The target is a bacterial cupin type-2 domain-containing protein: MEAAVPESRAQEVPAWLHFEIDDVREDRAEHGRPWQEFIRVPDLFTGLYEIPAGGEDRQSPHDADEVYHVLSGRATAVVEGDRIEVGPGSVLFVAKGREHRFVDITEDLSVLVFFATARDERDGG

The starting binder is a nanobody, numbered sequentially along its chain: DVQLQESGGGLVQAGGSLRLSCAASGSVSDFYQMGWWRQAPGKEREFVARIGLRGKTYLADSVKGRFTISIDSAENTLALQMNRLKPEDTAVYYCFAYDIDAYWGQGTQVTVSS

The predicted pose of the binder on its target:
Amino acid sequence: MEAAVPESRAQEVPAWLHFEIDDVREDRAEHGRPWQEFIRVPDLFTGLYEIPAGGEDRQSPHDADEVYHVLSGRATAVVEGDRIEVGPGSVLFVAKGREHRFVDITEDLSVLVFFATARDERDGG
Amino acid sequence: DVQLQESGGGLVQAGGSLRLSCAASGSVSDFYQMGWWRQAPGKEREFVARIGLRGKTYLADSVKGRFTISIDSAENTLALQMNRLKPEDTAVYYCFAYDIDAYWGQGTQVTVSS
Repeated sequence: MEAAVPESRAQEVPAWLHFEIDDVREDRAEHGRPWQEFIRVPDLFTGLYEIPAGGEDRQSPHDADEVYHVLSGRATAVVEGDRIEVGPGSVLFVAKGREHRFVDITEDLSVLVFFATARDERDGG
Repeated sequence: DVQLQESGGGLVQAGGSLRLSCAASGSVSDFYQMGWWRQAPGKEREFVARIGLRGKTYLADSVKGRFTISIDSAENTLALQMNRLKPEDTAVYYCFAYDIDAYWGQGTQVTVSS
């Protein structure tokens, strides 16, 4: 896989990518998985996470800082035992390694999730 | 490991047409998107067209109405039909595919003479 791109990115994503969330949502629904990652670059990745009302969130702590942006739905986020009600427009930061999950999902939950890579490792080069 | 190989470039007079093709060693249906970017001498690489999730197409404003992007599943290729070509379309055209990993072709030269 020789890079023919003169920008010196050597087989990396171009300067930008564009997705429409409704398209990602439809693709996720067709494939039936609750999580669909759709952007990954060296410093971050992101995906769409969806859980039906009454569903179960089975995630484990991640080795990355993360931000949740609730697009639609209603639930309770539990972070290290603390309970926070979330709904459309909620933004929740969870530091790496912290236990967290959604419970009491009363309306179909759709969440855009961003994960950061470790900055110390990135700047080492 | 995915290989992309462009074909169809060449020299054409303004107002003419060309059809670029991009063959993929993997299935074109496995990518979240495929598309075309171009780079003219002395300029940065710029977006031309893409086909993404659900088969939706997007074209740069500078080529809307003149270019069409499509996938031929039977031939396992991505195509760019370029009509009403202008000298400003002169560039190396690169095929691009993305499935969380990014893949680029080596590029094909398109030259539009006035």

All structures and outcomes here are computed predictions, untested by experiment.

The first step makes three replacements, R54S, I100G and D101R. The binder's Arg54 forms salt bridges with target Glu26 and Glu30, Ile100 rests against target Glu37, Phe38 and Arg40, and Asp101 has no steady partner. Following these replacements, predicted binding is reduced. Ser54 offers only a hydrogen bond to Glu26, Gly100 grazes Arg40, and Arg101 stays unengaged. Lost charge pairing and lost packing could both contribute. The starting design remains the template, the best design so far.

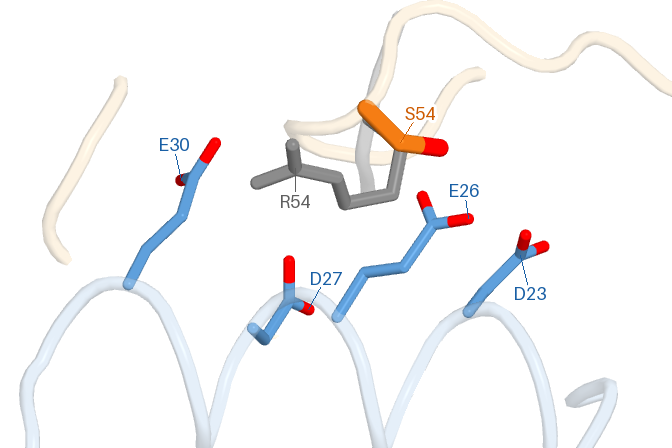
R54S is shown with the old side chain gray, the new one orange, and target Asp23, Glu26, Asp27 and Glu30 blue. In every panel, a dashed line is a polar contact in that particular model; the text follows the consensus of the predictions, so the two can differ.

Next, L53I alters a CDR2 leucine nestled against target Phe19 and the helix residues Asp23, Val24 and Asp27. Once it is introduced, the modelled interaction weakens. Isoleucine keeps the aspartates but loses Phe19 and Val24, suggesting that a side chain branched nearer the backbone fits this hydrophobic patch less well.

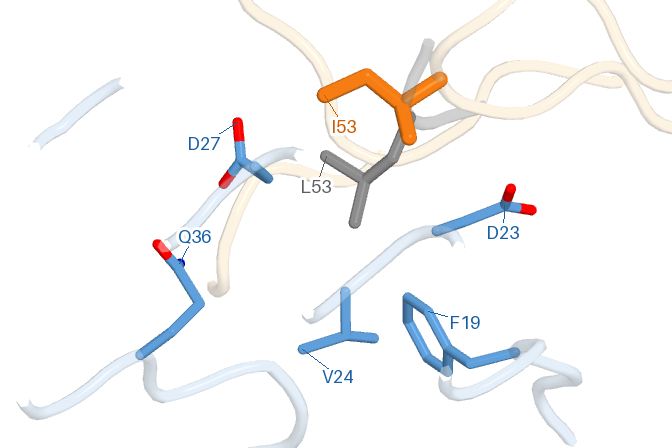
L53I is shown beside target Phe19, Asp23, Val24 and Asp27.

The third step combines Y32L with R54S and I100G. In CDR1, Tyr32 touches target Phe38 and hydrogen-bonds to the backbone of Glu37. The predicted affinity trails that of the template. The binder shifts: Leu32 meets target Phe19, Asp27 and Phe38, Ser54 bonds to Asp23, and the binder's Leu53 loses most of its partners. No single replacement can be blamed.

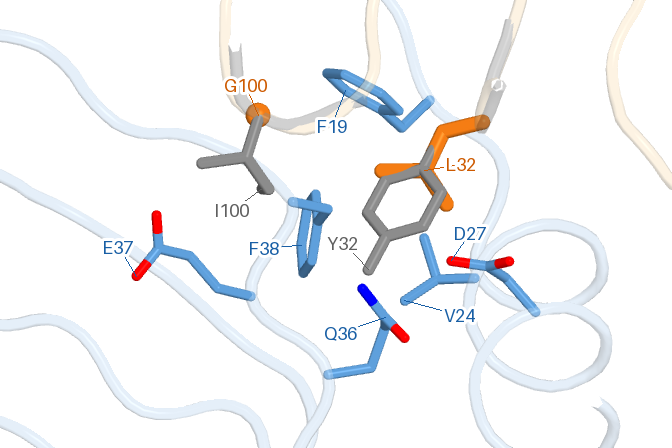
Y32L and I100G are shown near target Phe19, Asp27, Glu37 and Phe38, with the old binder laid onto the new pose.

R50T shortens a CDR2 arginine that lies against target His18 and hydrogen-bonds to it. In silico, affinity declines relative to the template. No reliable pose emerges, so contacts cannot explain the result, although threonine may be too short to reach His18.

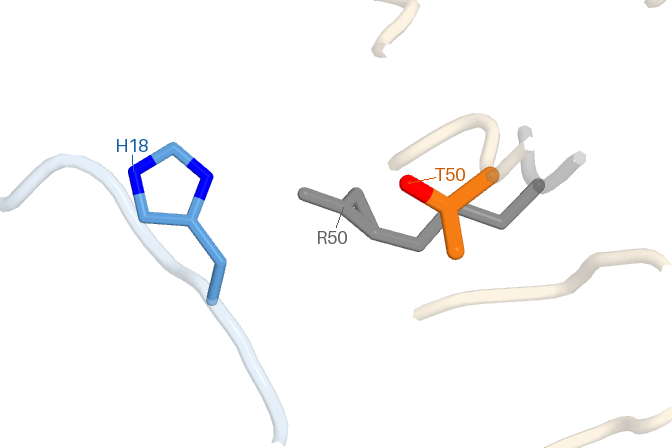
R50T is shown beside target His18.

R50P puts proline at the same site facing target His18. Following this replacement, predicted binding is greatly reduced, and the binder's placement is again uncertain. Proline lacks both a polar side chain and a backbone NH, so it may disturb the nanobody's strand as well as forfeit the hydrogen bond.

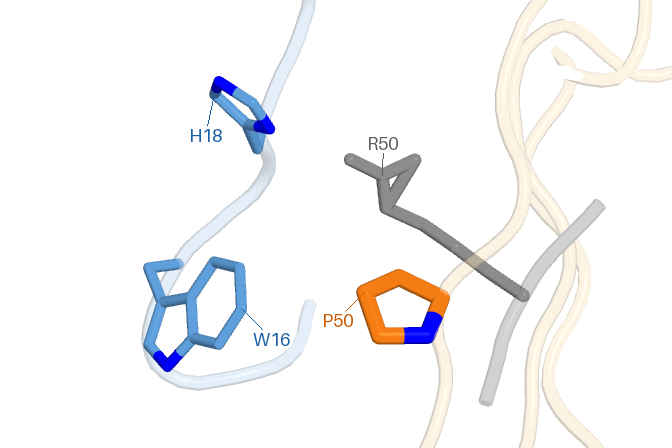
R50P is shown beside target Trp16 and His18.

Y32H, L53M and F96Y together change the tyrosine by target Phe38, the leucine by the target helix, and a CDR3 phenylalanine touching target Pro14 and Leu17. Once they are introduced, the modelled interaction weakens. His32 makes only glancing contacts, Met53 loses target Phe19, and Tyr96 loses Leu17. Packing loosens at all three sites, and any of them may be responsible.

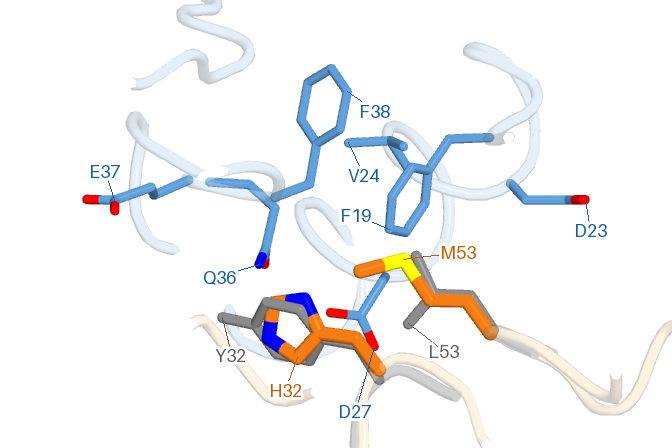
L53M and Y32H are shown among target Phe19, Val24, Asp27, Glu37 and Phe38.

I100L moves a methyl branch in the CDR3 residue lying along target Glu37, Phe38 and Arg40. The predicted affinity far exceeds that of the template. Leu100 keeps those partners and adds target Ile39, while the binder's Gln33 gains a hydrogen bond to the backbone of target His18. Leucine's shape probably follows the target strand more closely. This variant becomes the template.

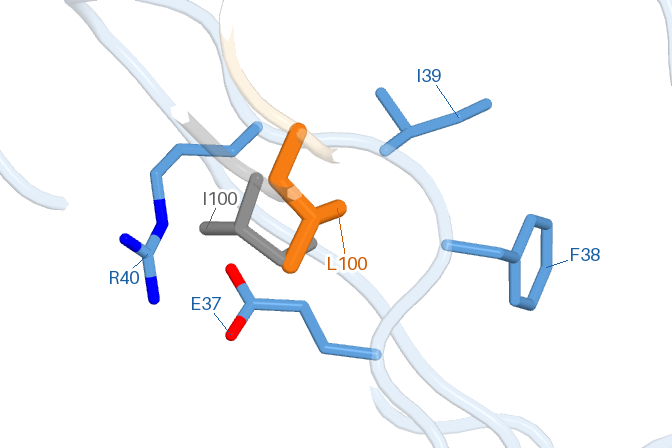
I100L is shown against target Glu37, Phe38, Ile39 and Arg40.

The next step combines R50E, Y98W and D101N. Arg50 contacts target Trp16 and His18, and Asp101 is unengaged. Tyr98 touches target Leu17 and Phe19 and bonds to the backbone of Phe38 and Arg40. In silico, affinity improves over the template. Glu50 retains the His18 hydrogen bond, and Asn101 has no steady partner. Trp98 gives up the Arg40 bond but spreads across target Val13, Leu17, Phe19, Ile39 and Arg40. Its larger ring plausibly buries more hydrophobic surface, although this step does not isolate it. All three replacements join I100L in the template.

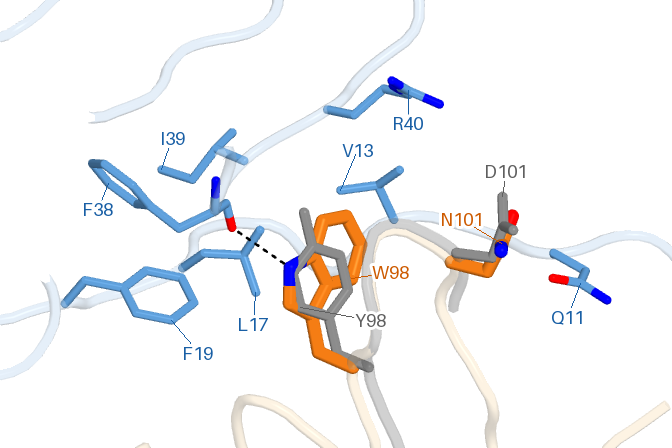
Y98W and D101N are shown with target Val13, Leu17, Phe19, Ile39 and Arg40.

L100A trims the leucine spanning target Glu37 through Arg40. Following this replacement, predicted binding is greatly reduced. Alanine reaches only Glu37, and the binder's Leu53 loses target Phe19 and Val24, so a full side chain at position 100 may also help seat CDR2.

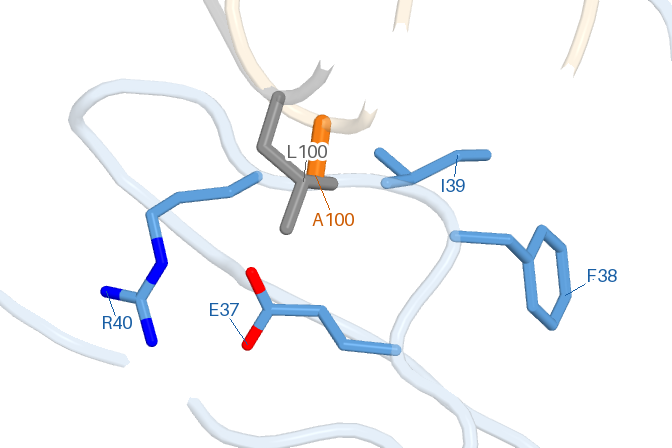
L100A is shown against target Glu37 through Arg40.

Q33A removes the CDR1 amide that bonds to the backbone of target His18. Once it is introduced, the modelled interaction weakens. Ala33 makes no lasting contact, and the binder's Glu50 and Trp98 each lose some packing. The glutamine's hydrogen bond appears to steady this region.

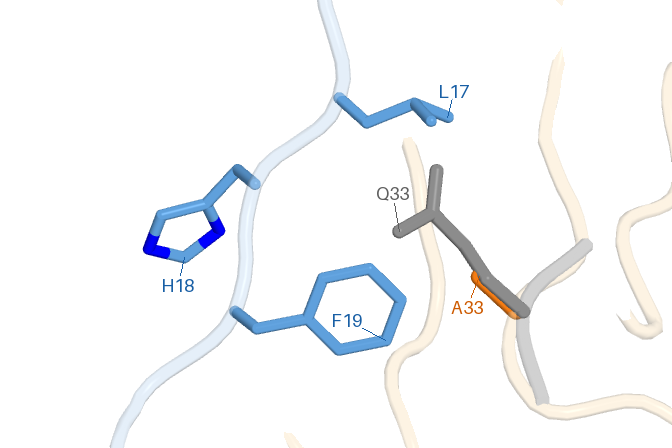
Q33A is shown beside target Leu17, His18 and Phe19.

K56N replaces a CDR2 lysine that forms a salt bridge with target Asp23. The predicted affinity trails that of the template. Shorter and neutral, asparagine only brushes Asp23, and the binder's Leu53 slips from target Phe19. The missing charge pair is the likely cause.

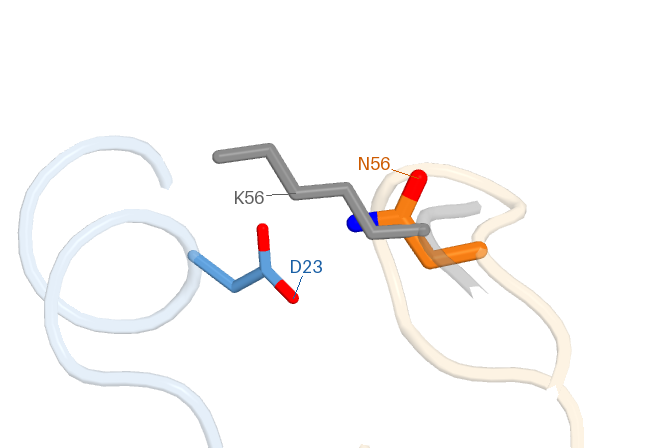
K56N is shown beside target Asp23.

L53Q, Y58R and F96V change the leucine on target Phe19 and Val24, a tyrosine against target His18, and the phenylalanine on target Pro14 and Leu17. In silico, affinity declines steeply. Arg58 keeps His18 and adds a salt bridge to target Glu20, but Gln53 and Val96 scarcely reach the target. The new charge pair apparently cannot repay the lost hydrophobic contact.

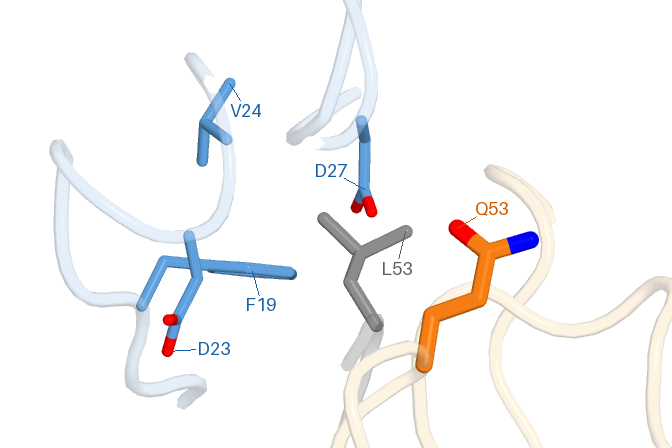
L53Q is shown with target Phe19, Asp23, Val24 and Asp27.

Another step joins Y32W, L100N and Y103M. Tyr32 now touches target Phe19 and Phe38 and bonds to Gln36 and the Glu37 backbone. Leu100 covers the target strand, and Tyr103 grazes target Gln11. Following these replacements, predicted binding is greatly reduced. Asn100 bonds to the strand's backbone, and Met103 stays peripheral. Trp32 loses the tyrosine's hydrogen bonds and lies on target Phe19 and Val24, both of which the binder's Leu53 loses, suggesting that the bulkier ring crowds its neighbor.

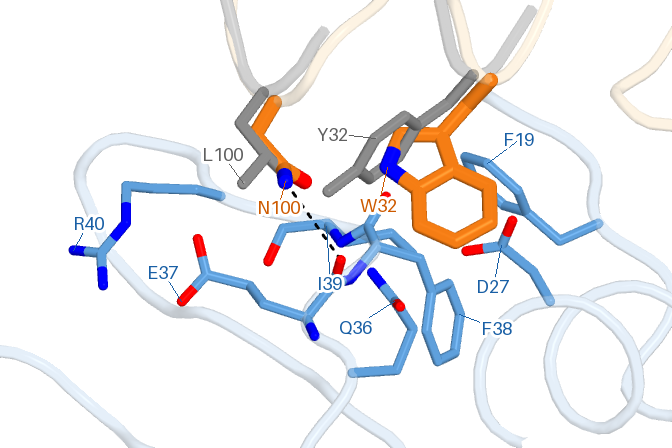
Y32W and L100N are shown with target Phe19, Asp27 and Gln36 through Arg40.

L53F enlarges the leucine between target Phe19 and the helix. Once it is introduced, the modelled interaction weakens. Phe53 trades target Asp23 for Phe38, while the binder's Tyr32 and Trp98 both lose Phe19 and Tyr32 loses its backbone hydrogen bond. The ring seems to gain its place at their expense.

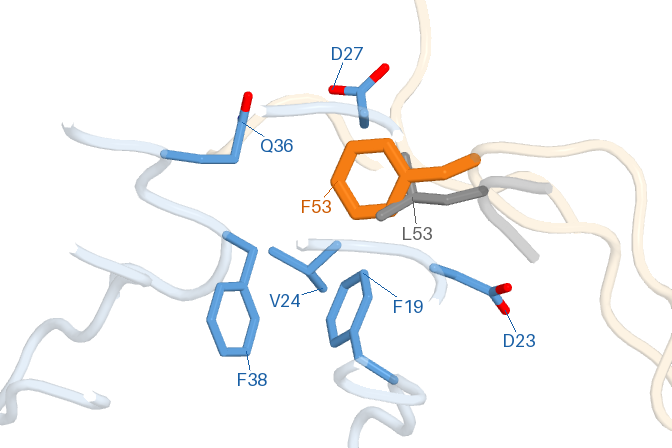
L53F is shown among target Phe19, Val24, Asp27 and Phe38.

L100N, now alone, exchanges the leucine along target Glu37 through Arg40 for a polar residue of similar shape. The predicted affinity roughly equals that of the template, which keeps leucine. Asn100 hydrogen-bonds to the backbone of target Glu37 and Ile39, probably offsetting lost packing against Ile39. The large drop in the earlier combination therefore points to Y32W, Y103M or an interplay among the replacements.

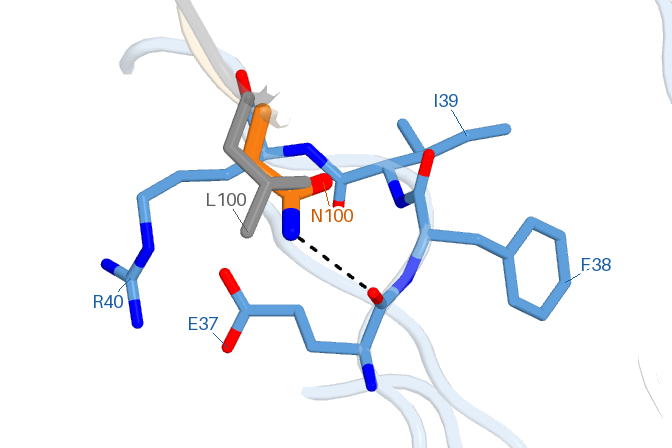
L100N is shown against target Glu37, Phe38, Ile39 and Arg40.

E50R restores arginine where the binder's glutamate bonds to target His18. In silico, affinity declines relative to the template. Arg50 keeps that bond and even adds contact with target Trp16, so the contacts do not explain the decline. The comparison does isolate glutamate as the preferred residue of the two in this template.

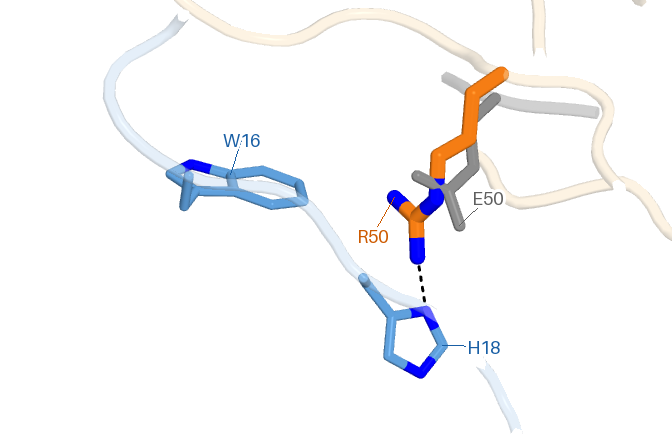
E50R is shown beside target Trp16 and His18.

Y32G, R54H and A102W alter the tyrosine on target Phe19 and Phe38, the arginine paired with target Glu26 and Glu30, and an alanine skimming target Gln11 through Pro14. Following these replacements, predicted binding is greatly reduced. Without a dependable pose, the lost ring, lost charge and added bulk remain only possible causes.

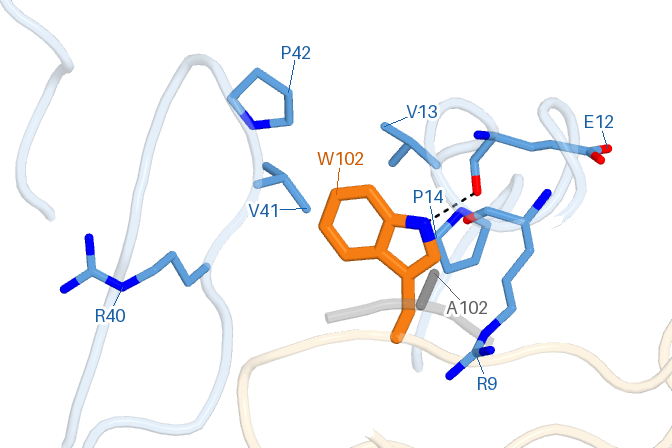
A102W is shown near target Glu12, Val13, Pro14 and Arg40.

The best design overall carries R50E, Y98W, I100L and D101N. Its interface is modelled with confidence, and it is predicted to bind far better than the starting nanobody: DVQLQESGGGLVQAGGSLRLSCAASGSVSDFYQMGWWRQAPGKEREFVAEIGLRGKTYLADSVKGRFTISIDSAENTLALQMNRLKPEDTAVYYCFAWDLNAYWGQGTQVTVSS

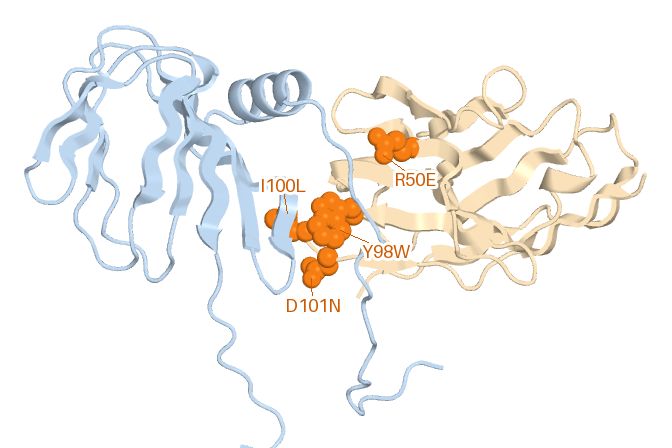
The final complex is shown with the target pale blue, the binder pale orange, and the side chains of R50E, Y98W, I100L and D101N as orange spheres.

Against this target, the predictions favor a closely fitted hydrophobic center. In CDR3, leucine at 100 covers the target strand from Glu37 to Arg40, with asparagine doing about as well, while Trp98 and Phe96 together cover target Val13, Pro14, Leu17 and Phe19. Leucine at 53 and tyrosine at 32 share target Phe19. The framework aromatics Trp37, Phe47 and Trp104, never varied, lie over target Pro14 and Trp16.

Around that center, the predictions favor matched polar partners: Gln33 and Glu50 for target His18, and the positive Arg54 and Lys56 for the target's acidic helix. They disfavor very small residues at 100, threonine or proline at 50, isoleucine or phenylalanine at 53, and removal of the salt bridges to the helix. Added bulk appears useful only where it leaves neighboring contacts largely intact.